# Reading the interface of a minibinder against a Coemansia ADF-H domain protein

The starting design is a 75-residue minibinder that rests two helices and their connecting loop against an ADF-H domain-containing protein from Coemansia.

Target sequence: MGLCDNPEIQQAYEDVRDDKSETMWMLLEFDEATKADELRVTAKGTGDIEELKEKLSDDAPAFGYIRVPMANDELSQRTKFVLISWCGKNTKVMRRARLGIQKGELKRVIDSFSIEIPADDTDDLDAKEILLQLKKAGGANYDRQASDY

Starting design: SEEIAKIEFDIRMLKDARENIRYLKRMVENAKDVTSKEEKKEQKELMAELKAREAKNERRIAEAEAKLAEAEANQ

This is the structural model for those sequences.
Amino acid sequence: MGLCDNPEIQQAYEDVRDDKSETMWMLLEFDEATKADELRVTAKGTGDIEELKEKLSDDAPAFGYIRVPMANDELSQRTKFVLISWCGKNTKVMRRARLGIQKGELKRVIDSFSIEIPADDTDDLDAKEILLQLKKAGGANYDRQASDY
Amino acid sequence: SEEIAKIEFDIRMLKDARENIRYLKRMVENAKDVTSKEEKKEQKELMAELKAREAKNERRIAEAEAKLAEAEANQ
């Protein structure tokens, strides 16, 4: 079974991206029984980044994907997507290196996001900082292009 | 042309992946928390995997650069 062959991963990804779905985020973790060779969807939620952060463990690597609603002065709320690569500080170097390889494989399925945030501490996932990074990534240039309706 | 721009984008992505593979090789090679027999075996196996991925990546870069040269010649 391939790393991302679980069809639940694609379904959860589509749920997070769907404007009509209540799902705001998903968490992917490794199945410890398979020596971390397979990812599974272990959590989904309708809350914000604080809810996702509660599911992270210093002892277990994970990938998060989250919808972030953004306010705009000239437009209704816009939505941006963030890929989170969680690798706790206690993770052995060999595991960390393998995660780097596995992240590349995951991006073939999770192929659309605004920014990627590597994190080894929940302080790396500050809501205000994430909003700032999202604004920089699509901010001034994106707002000017959006007026081309 | 759009074909050339796409090929140039692909080459840039492949070269970025090459640098990531090189970074991971250095991380694995320099790991200081590898102490058991099993961990040393894993280190050797992972280095072999990274070398194989690097070789494949180099072939893809060479193929993409050849594709770019052909596309430029056909303008």
């Amino acid at each position: 079974m391939g790393l991302c062959d679980n069809p639940e991963i694609q379904q959860a990804y589509e749920d997070v991206r769907d404007d009509k779905s209540e799902t705001m985020w998903m968490l992917l973790e490794f199945d410890e029984a398979t020596k971390a060779d397979e990812l599974r969807v272990t959590a989904k939620g309708t809350g914000d980044i604080e809810e996702l952060k509660e599911k992270l463990s210093d002892d277990a690597p994970a990938f998060g994907y989250i919808r972030v609603p953004m306010a705009n002065d000239e437009l209704s709320q816009r939505t941006k997507f963030v890929l989170i690569s969680w690798c706790g500080k206690n993770t052995k170097v060999m595991r960390r290196a393998r995660l780097g390889i596995q992240k590349g494989e995951l991006k073939r399925v999770i192929d659309s996001f605004s920014i990627e945030i590597p994190a080894d501490d929940t302080d790396d996932l500050d809501a205000k900082e994430i909003l700032l990074q999202l604004k920089k990534a699509g901010g001034a240039n994106y707002d000017r292009q959006a007026s081309d309706y | 042309s759009e074909e050339i721009a796409k090929i140039e984008f692909d080459i840039r992505m492949l070269k970025d992946a090459r640098e990531n593979i090189r970074y991971l090789k250095r991380m694995v090679e320099n790991a200081k928390d590898v102490t058991s027999k099993e961990e040393k075996k894993e280190q050797k196996e992972l280095m072999a995997e990274l070398k194989a991925r690097e070789a494949k990546n180099e072939r893809r870069i060479a193929e993409a650069e050849a594709k770019l040269a052909e596309a430029e010649a056909n303008q």

The binder's first helix lies along the target's Val93, Met94, Arg96, Ala97 and Gly100, and its loop covers Lys92, Val93 and Met94. Its second helix touches the target's Met94 and Ile101 and forms salt bridges with Lys92, Arg98 and Glu105.

Nothing here is measured in a lab: structures and outcomes alike are computed. Each design is compared with the parent sequence, the best one so far.

## 1. V28M/D33W

Binder Val28, in the first helix, packs against target Met94, while loop residue Asp33 touches target Lys92 and Val93 and hydrogen-bonds to the latter's backbone. Does V28M/D33W make the binder stick better?

No, predicted binding is far worse, and no reliable pose emerges. Two larger side chains may crowd the site, but their effects cannot be separated.

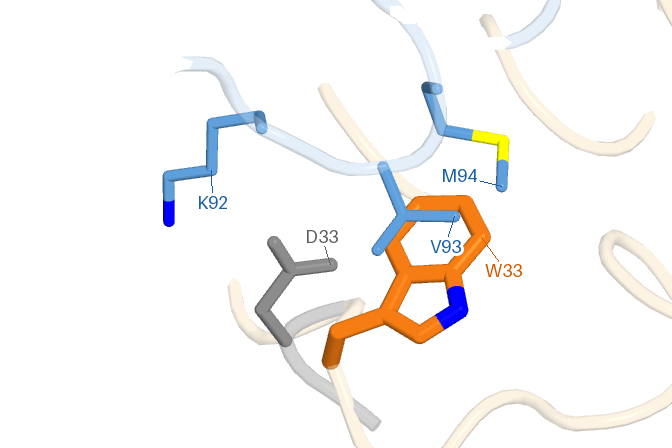
D33W near target Lys92, Val93 and Met94, overlaid on the parent's pose, with the old side chain gray, the new one orange and target residues blue. Here and below, any dashes link polar atoms that lie close in one sampled model; the discussion ignores those that don't recur across predictions.

## 2. L24F

Leu24, in the binder's first helix, sits against target Ala97 and Gly100. How does predicted affinity change with L24F?

It falls sharply, and the binder finds no convincing placement. Such small target residues let a helix approach closely, probably leaving too little room for a rigid ring.

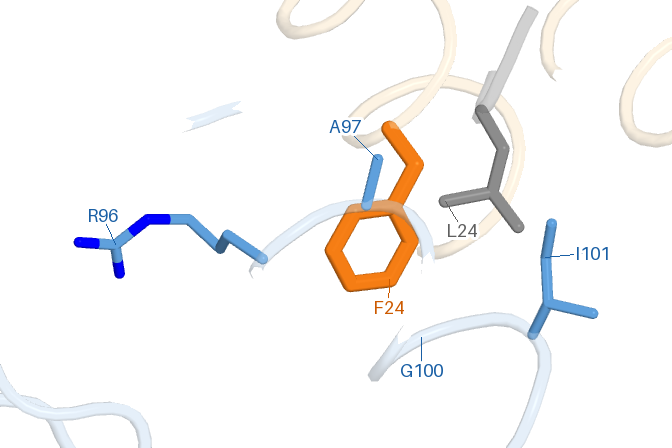
L24F beside target Arg96, Ala97, Gly100 and Ile101.

## 3. F9H

Phe9, early in the binder's first helix, has no consistent target contact. Where does F9H stand relative to the parent sequence?

Ahead in predicted binding, so the edit is kept. His9 grazes target Asp143 and Gln145. A polar ring may suit these neighbours better, though such light contact is a thin explanation.

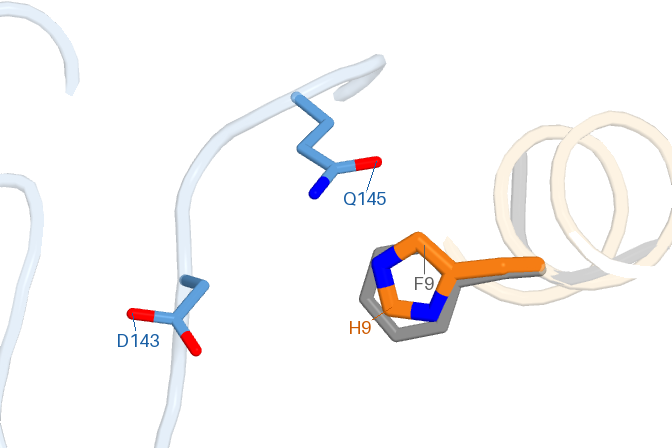
F9H near target Asp143 and Gln145, with the old binder overlaid on the new pose.

## 4. L50M

Leu50, in the binder's second helix, packs against target Ile101. Is L50M affinity-enhancing, reducing or neutral?

Strongly reducing, by prediction. Met50 still touches Ile101, so the contacts do not explain the loss. Leucine's branched shape may simply fit better.

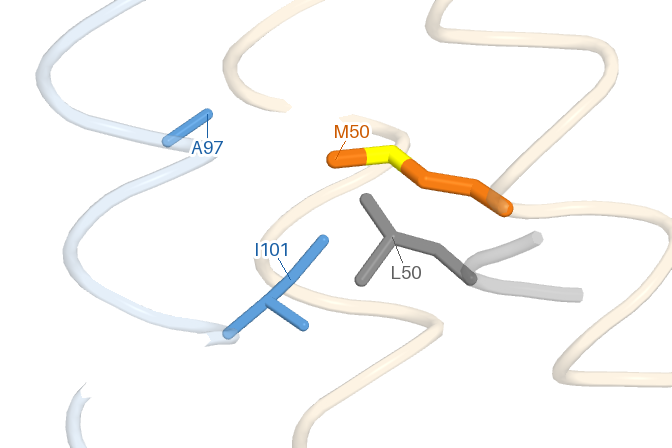
L50M with target Ala97 and Ile101.

## 5. D16N

Binder Asp16, in the first helix, makes no lasting target contact. Does D16N improve the grip?

No, predicted binding stays roughly where it was. Asn16 is equally detached, so this charge seems to matter little. The parent sequence stays.

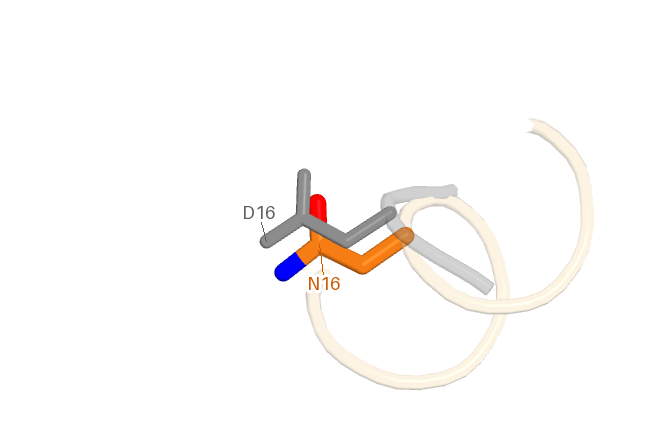
D16N, with no target residue close enough to draw.

## 6. V28I/E42V

Binder Val28 and the second helix's Glu42 both touch target Met94, and Glu42 also pairs with target Arg98. What happens to predicted affinity with V28I/E42V?

It drops steeply. Ile28 keeps Met94 and adds target Ala97, while Val42 loses contact. Crowding at 28 or lost packing at 42 could be responsible.

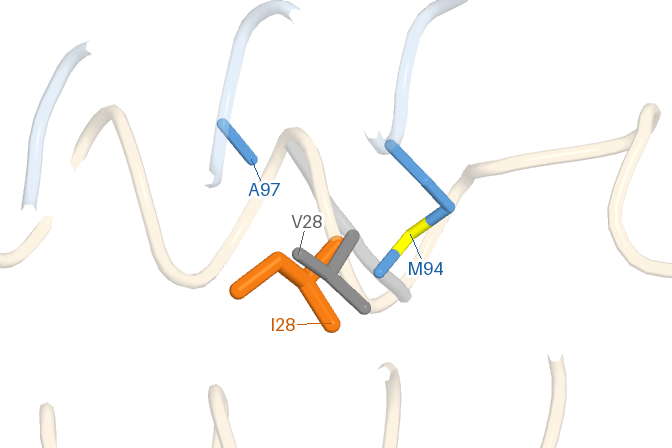
V28I beside target Met94 and Ala97.

## 7. M27A/V28A

In the binder's first helix, Met27 covers target Val93, Arg96 and Ala97, and Val28 meets Met94. Where does M27A/V28A place against the parent sequence?

Far behind in predicted binding, with no dependable pose. Two alanines probably leave too little nonpolar surface to cover this patch, though neither edit is tested alone.

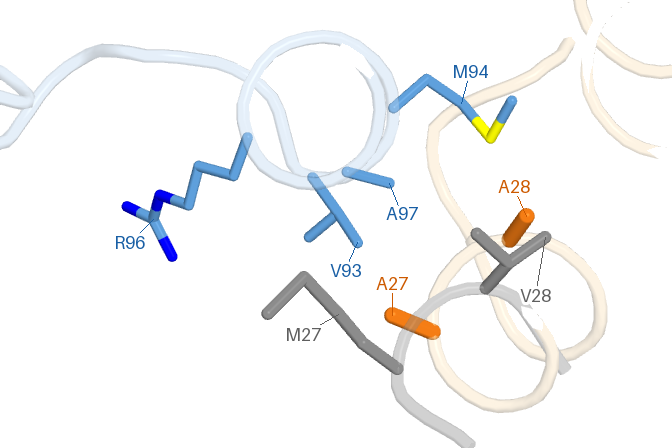
M27A/V28A facing target Val93, Met94, Arg96 and Ala97.

## 8. A31S

Ala31, in the binder's loop, rests on target Val93. How would you classify the effect of A31S on affinity?

The prediction is a large reduction. Ser31 still touches Val93, but binder Asp33 loses its hydrogen bond to that residue's backbone. A hydroxyl beside this nonpolar spot may unsettle the loop.

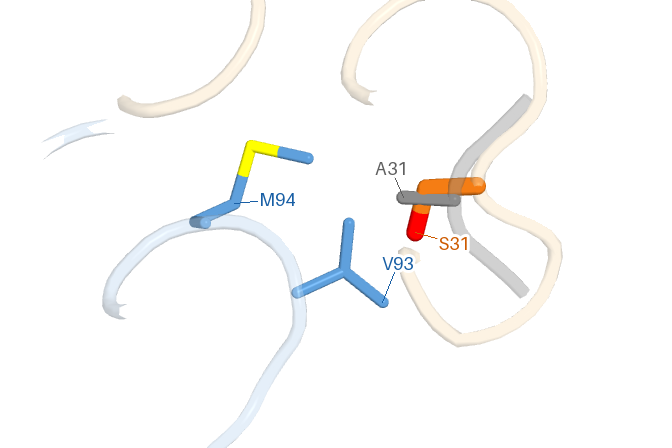
A31S next to target Val93 and Met94.

## 9. D33N

Binder Asp33 touches target Lys92 and accepts a hydrogen bond from Val93's backbone. Does D33N make the binder hold tighter?

No, predicted binding is worse. Asn33 has no stable contact, and the pose shifts. Binder Leu46 gains target Arg98, but binder Val34 leaves target Met94 and the bridge from binder Glu39 to Lys92 breaks. The carboxylate likely anchors the loop in a way that a neutral amide cannot.

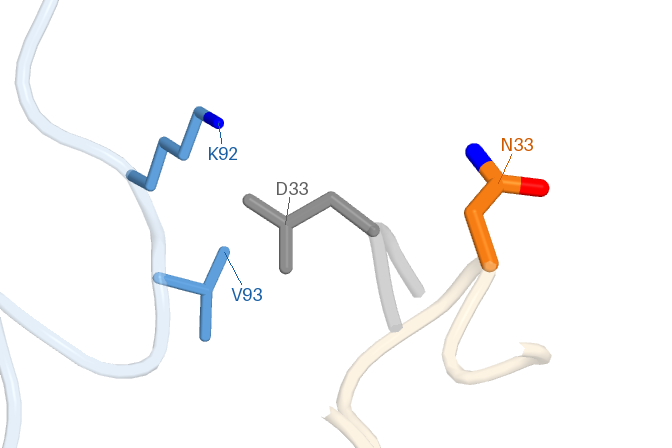
D33N near target Lys92 and Val93.

## 10. R60L

In the parent sequence, the second helix's Arg60 packs and forms a salt bridge with target Asp148. How does predicted affinity respond to R60L?

It holds about steady, and the edit is not kept. Leu60 only brushes Asp148, suggesting that this outlying bridge contributes little.

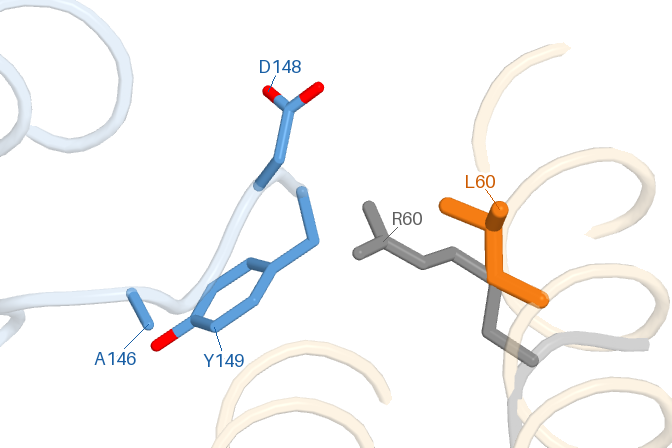
R60L with target Ala146, Asp148 and Tyr149.

## 11. K6E/N20E

In the binder's first helix, Lys6 skims target Gln145 and Asn20 packs against target Tyr149. Where does K6E/N20E stand against the parent sequence?

Far ahead in predicted binding, and both edits carry forward. Glu6 has no regular contact. Glu20 keeps Tyr149 and forms a salt bridge with target Lys103, despite the like charge of target Glu116 nearby. Binder Glu49 now packs on target Ile101, close to the like-charged Glu105, and binder Arg53 packs on Glu105. The new bridge is a plausible cause, but neither edit is isolated.

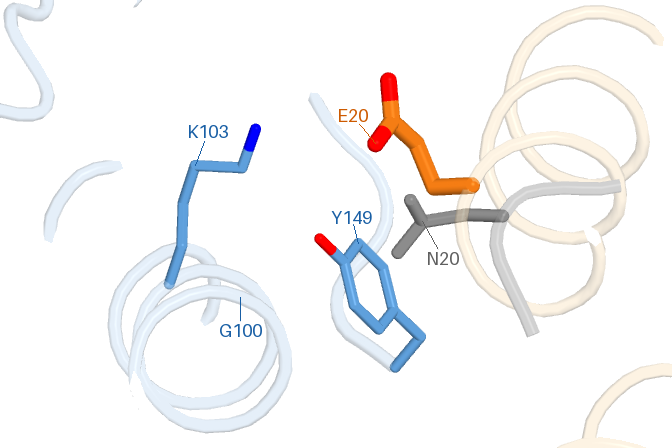
N20E with target Gly100, Lys103 and Tyr149.

## 12. M27W

Binder Met27 spans target Val93, Arg96 and Ala97. Does M27W enhance affinity, reduce it or leave it alone?

It is predicted to reduce it greatly. Trp27 keeps Arg96 and Ala97 but misses Val93. Binder Leu24 also loses packing on target Ile101, as does binder Arg53 on target Glu105. The bulky ring probably disturbs how both helices settle.

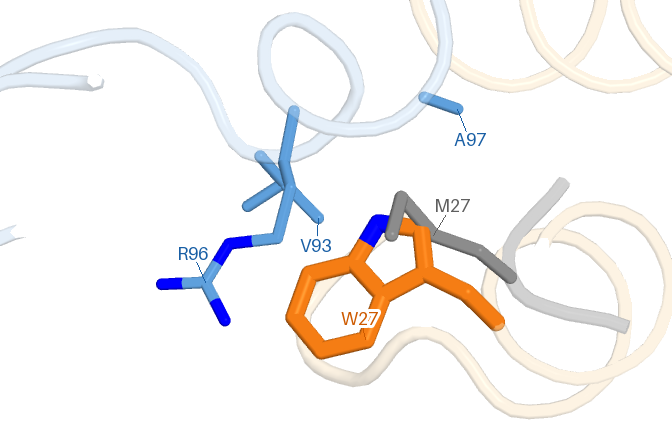
M27W against target Val93, Arg96 and Ala97.

## 13. A17Y/E20V

The first helix's Ala17 and Glu20 both touch target Tyr149, and Glu20 pairs with target Lys103. Does A17Y/E20V strengthen binding?

No, predicted binding is much weaker. Tyr17 still meets Tyr149, but Val20 loses both partners. Binder Ile21 also leaves Tyr149, and binder Glu49 leaves target Ile101. The missing bridge, the added bulk or both may be to blame.

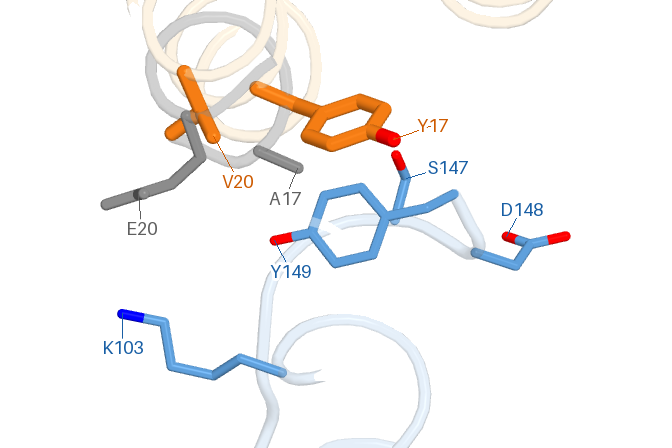
A17Y/E20V near target Lys103, Ser147, Asp148 and Tyr149.

## 14. E42M

Binder Glu42 lies against target Met94 and bridges to Arg98. What does E42M do to predicted affinity?

It stays about level, so the parent sequence remains. Met42 keeps Met94 without the bridge, while binder Glu49 loses target Ile101. Since the valine in design 6 makes no contact, reaching Met94 may matter more here than charge.

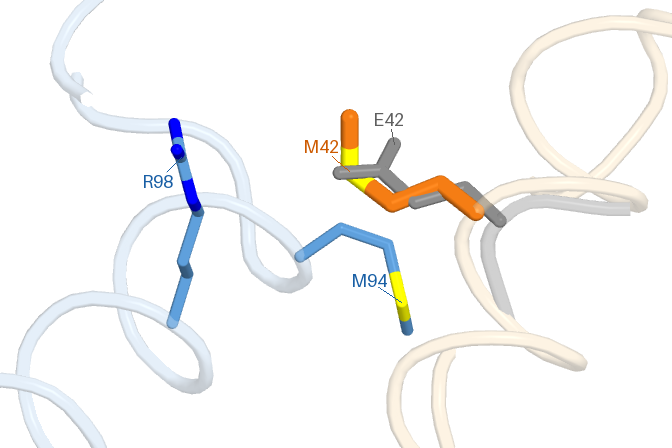
E42M beside target Met94 and Arg98.

## 15. L50E

Binder Leu50 makes a nonpolar contact with target Ile101. How does L50E compare with the parent sequence?

It lands far behind in predicted binding, with no trustworthy pose. Burying a charge against isoleucine is probably costly. Together with L50M, this suggests the position needs both nonpolar character and a particular shape.

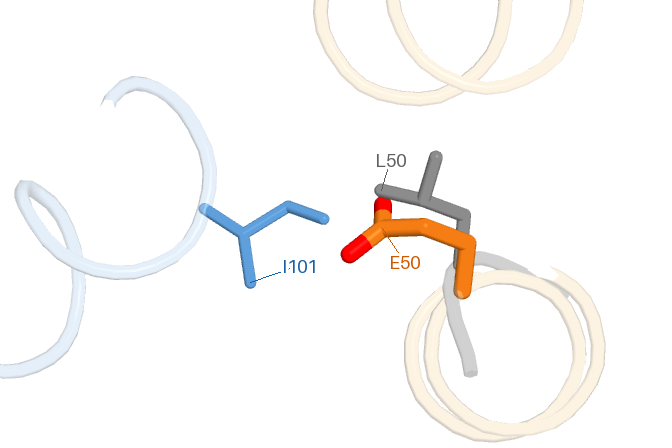
L50E facing target Ile101.

## 16. E39D

Glu39, in the binder's second helix, forms a salt bridge with target Lys92. Is E39D enhancing, reducing or neutral for affinity?

Enhancing, by prediction, and the edit is kept. Asp39 forms the same bridge. A shorter side chain may hold it with less freedom to lose, but the contacts alone do not explain the gain.

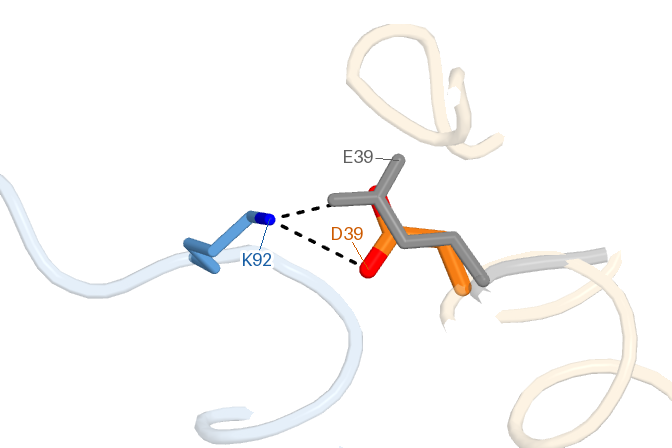
E39D with target Lys92.

## What this target wants

The best design carries K6E/F9H/N20E/E39D. Its predicted binding is far better than the starting design's, and its interface is modelled with confidence.

Final design: SEEIAEIEHDIRMLKDAREEIRYLKRMVENAKDVTSKEDKKEQKELMAELKAREAKNERRIAEAEAKLAEAEANQ

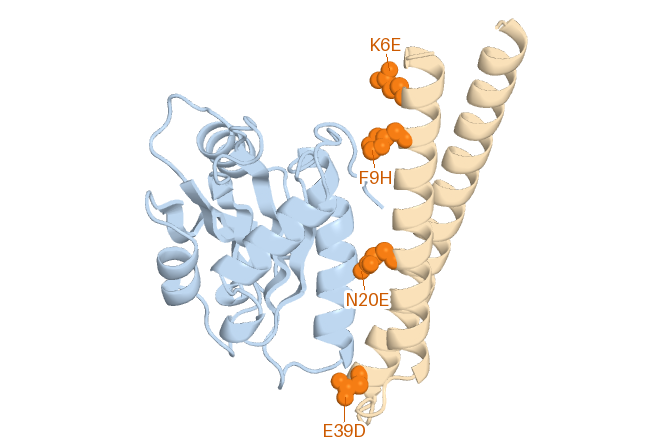
The final complex, with the target pale blue, the binder pale orange and side chains that differ from the start as orange spheres.

The predictions favor a closely fitted nonpolar core over the target helix from Val93 to Ile101. On the binder, that means leucine at 24 and 50, flexible methionine at 27 and small alanine at 31. Val28 belongs to this core too, though it is never changed alone.

Around the core, they favor binder acids: Asp33 at the backbone of target Val93, Asp39 at Lys92 and, probably, Glu20 at Lys103. Histidine is preferred to phenylalanine at binder position 9, where it finally rests on target Tyr142. Binder positions 16, 42 and 60 each tolerate losing their charge, with methionine at 42 still reaching target Met94.

The changes to avoid, by these predictions, are large rings at 24 or 27, trimming 27 and 28 together, a hydroxyl at 31, loss of the carboxylate at 33, and charge or even methionine at 50.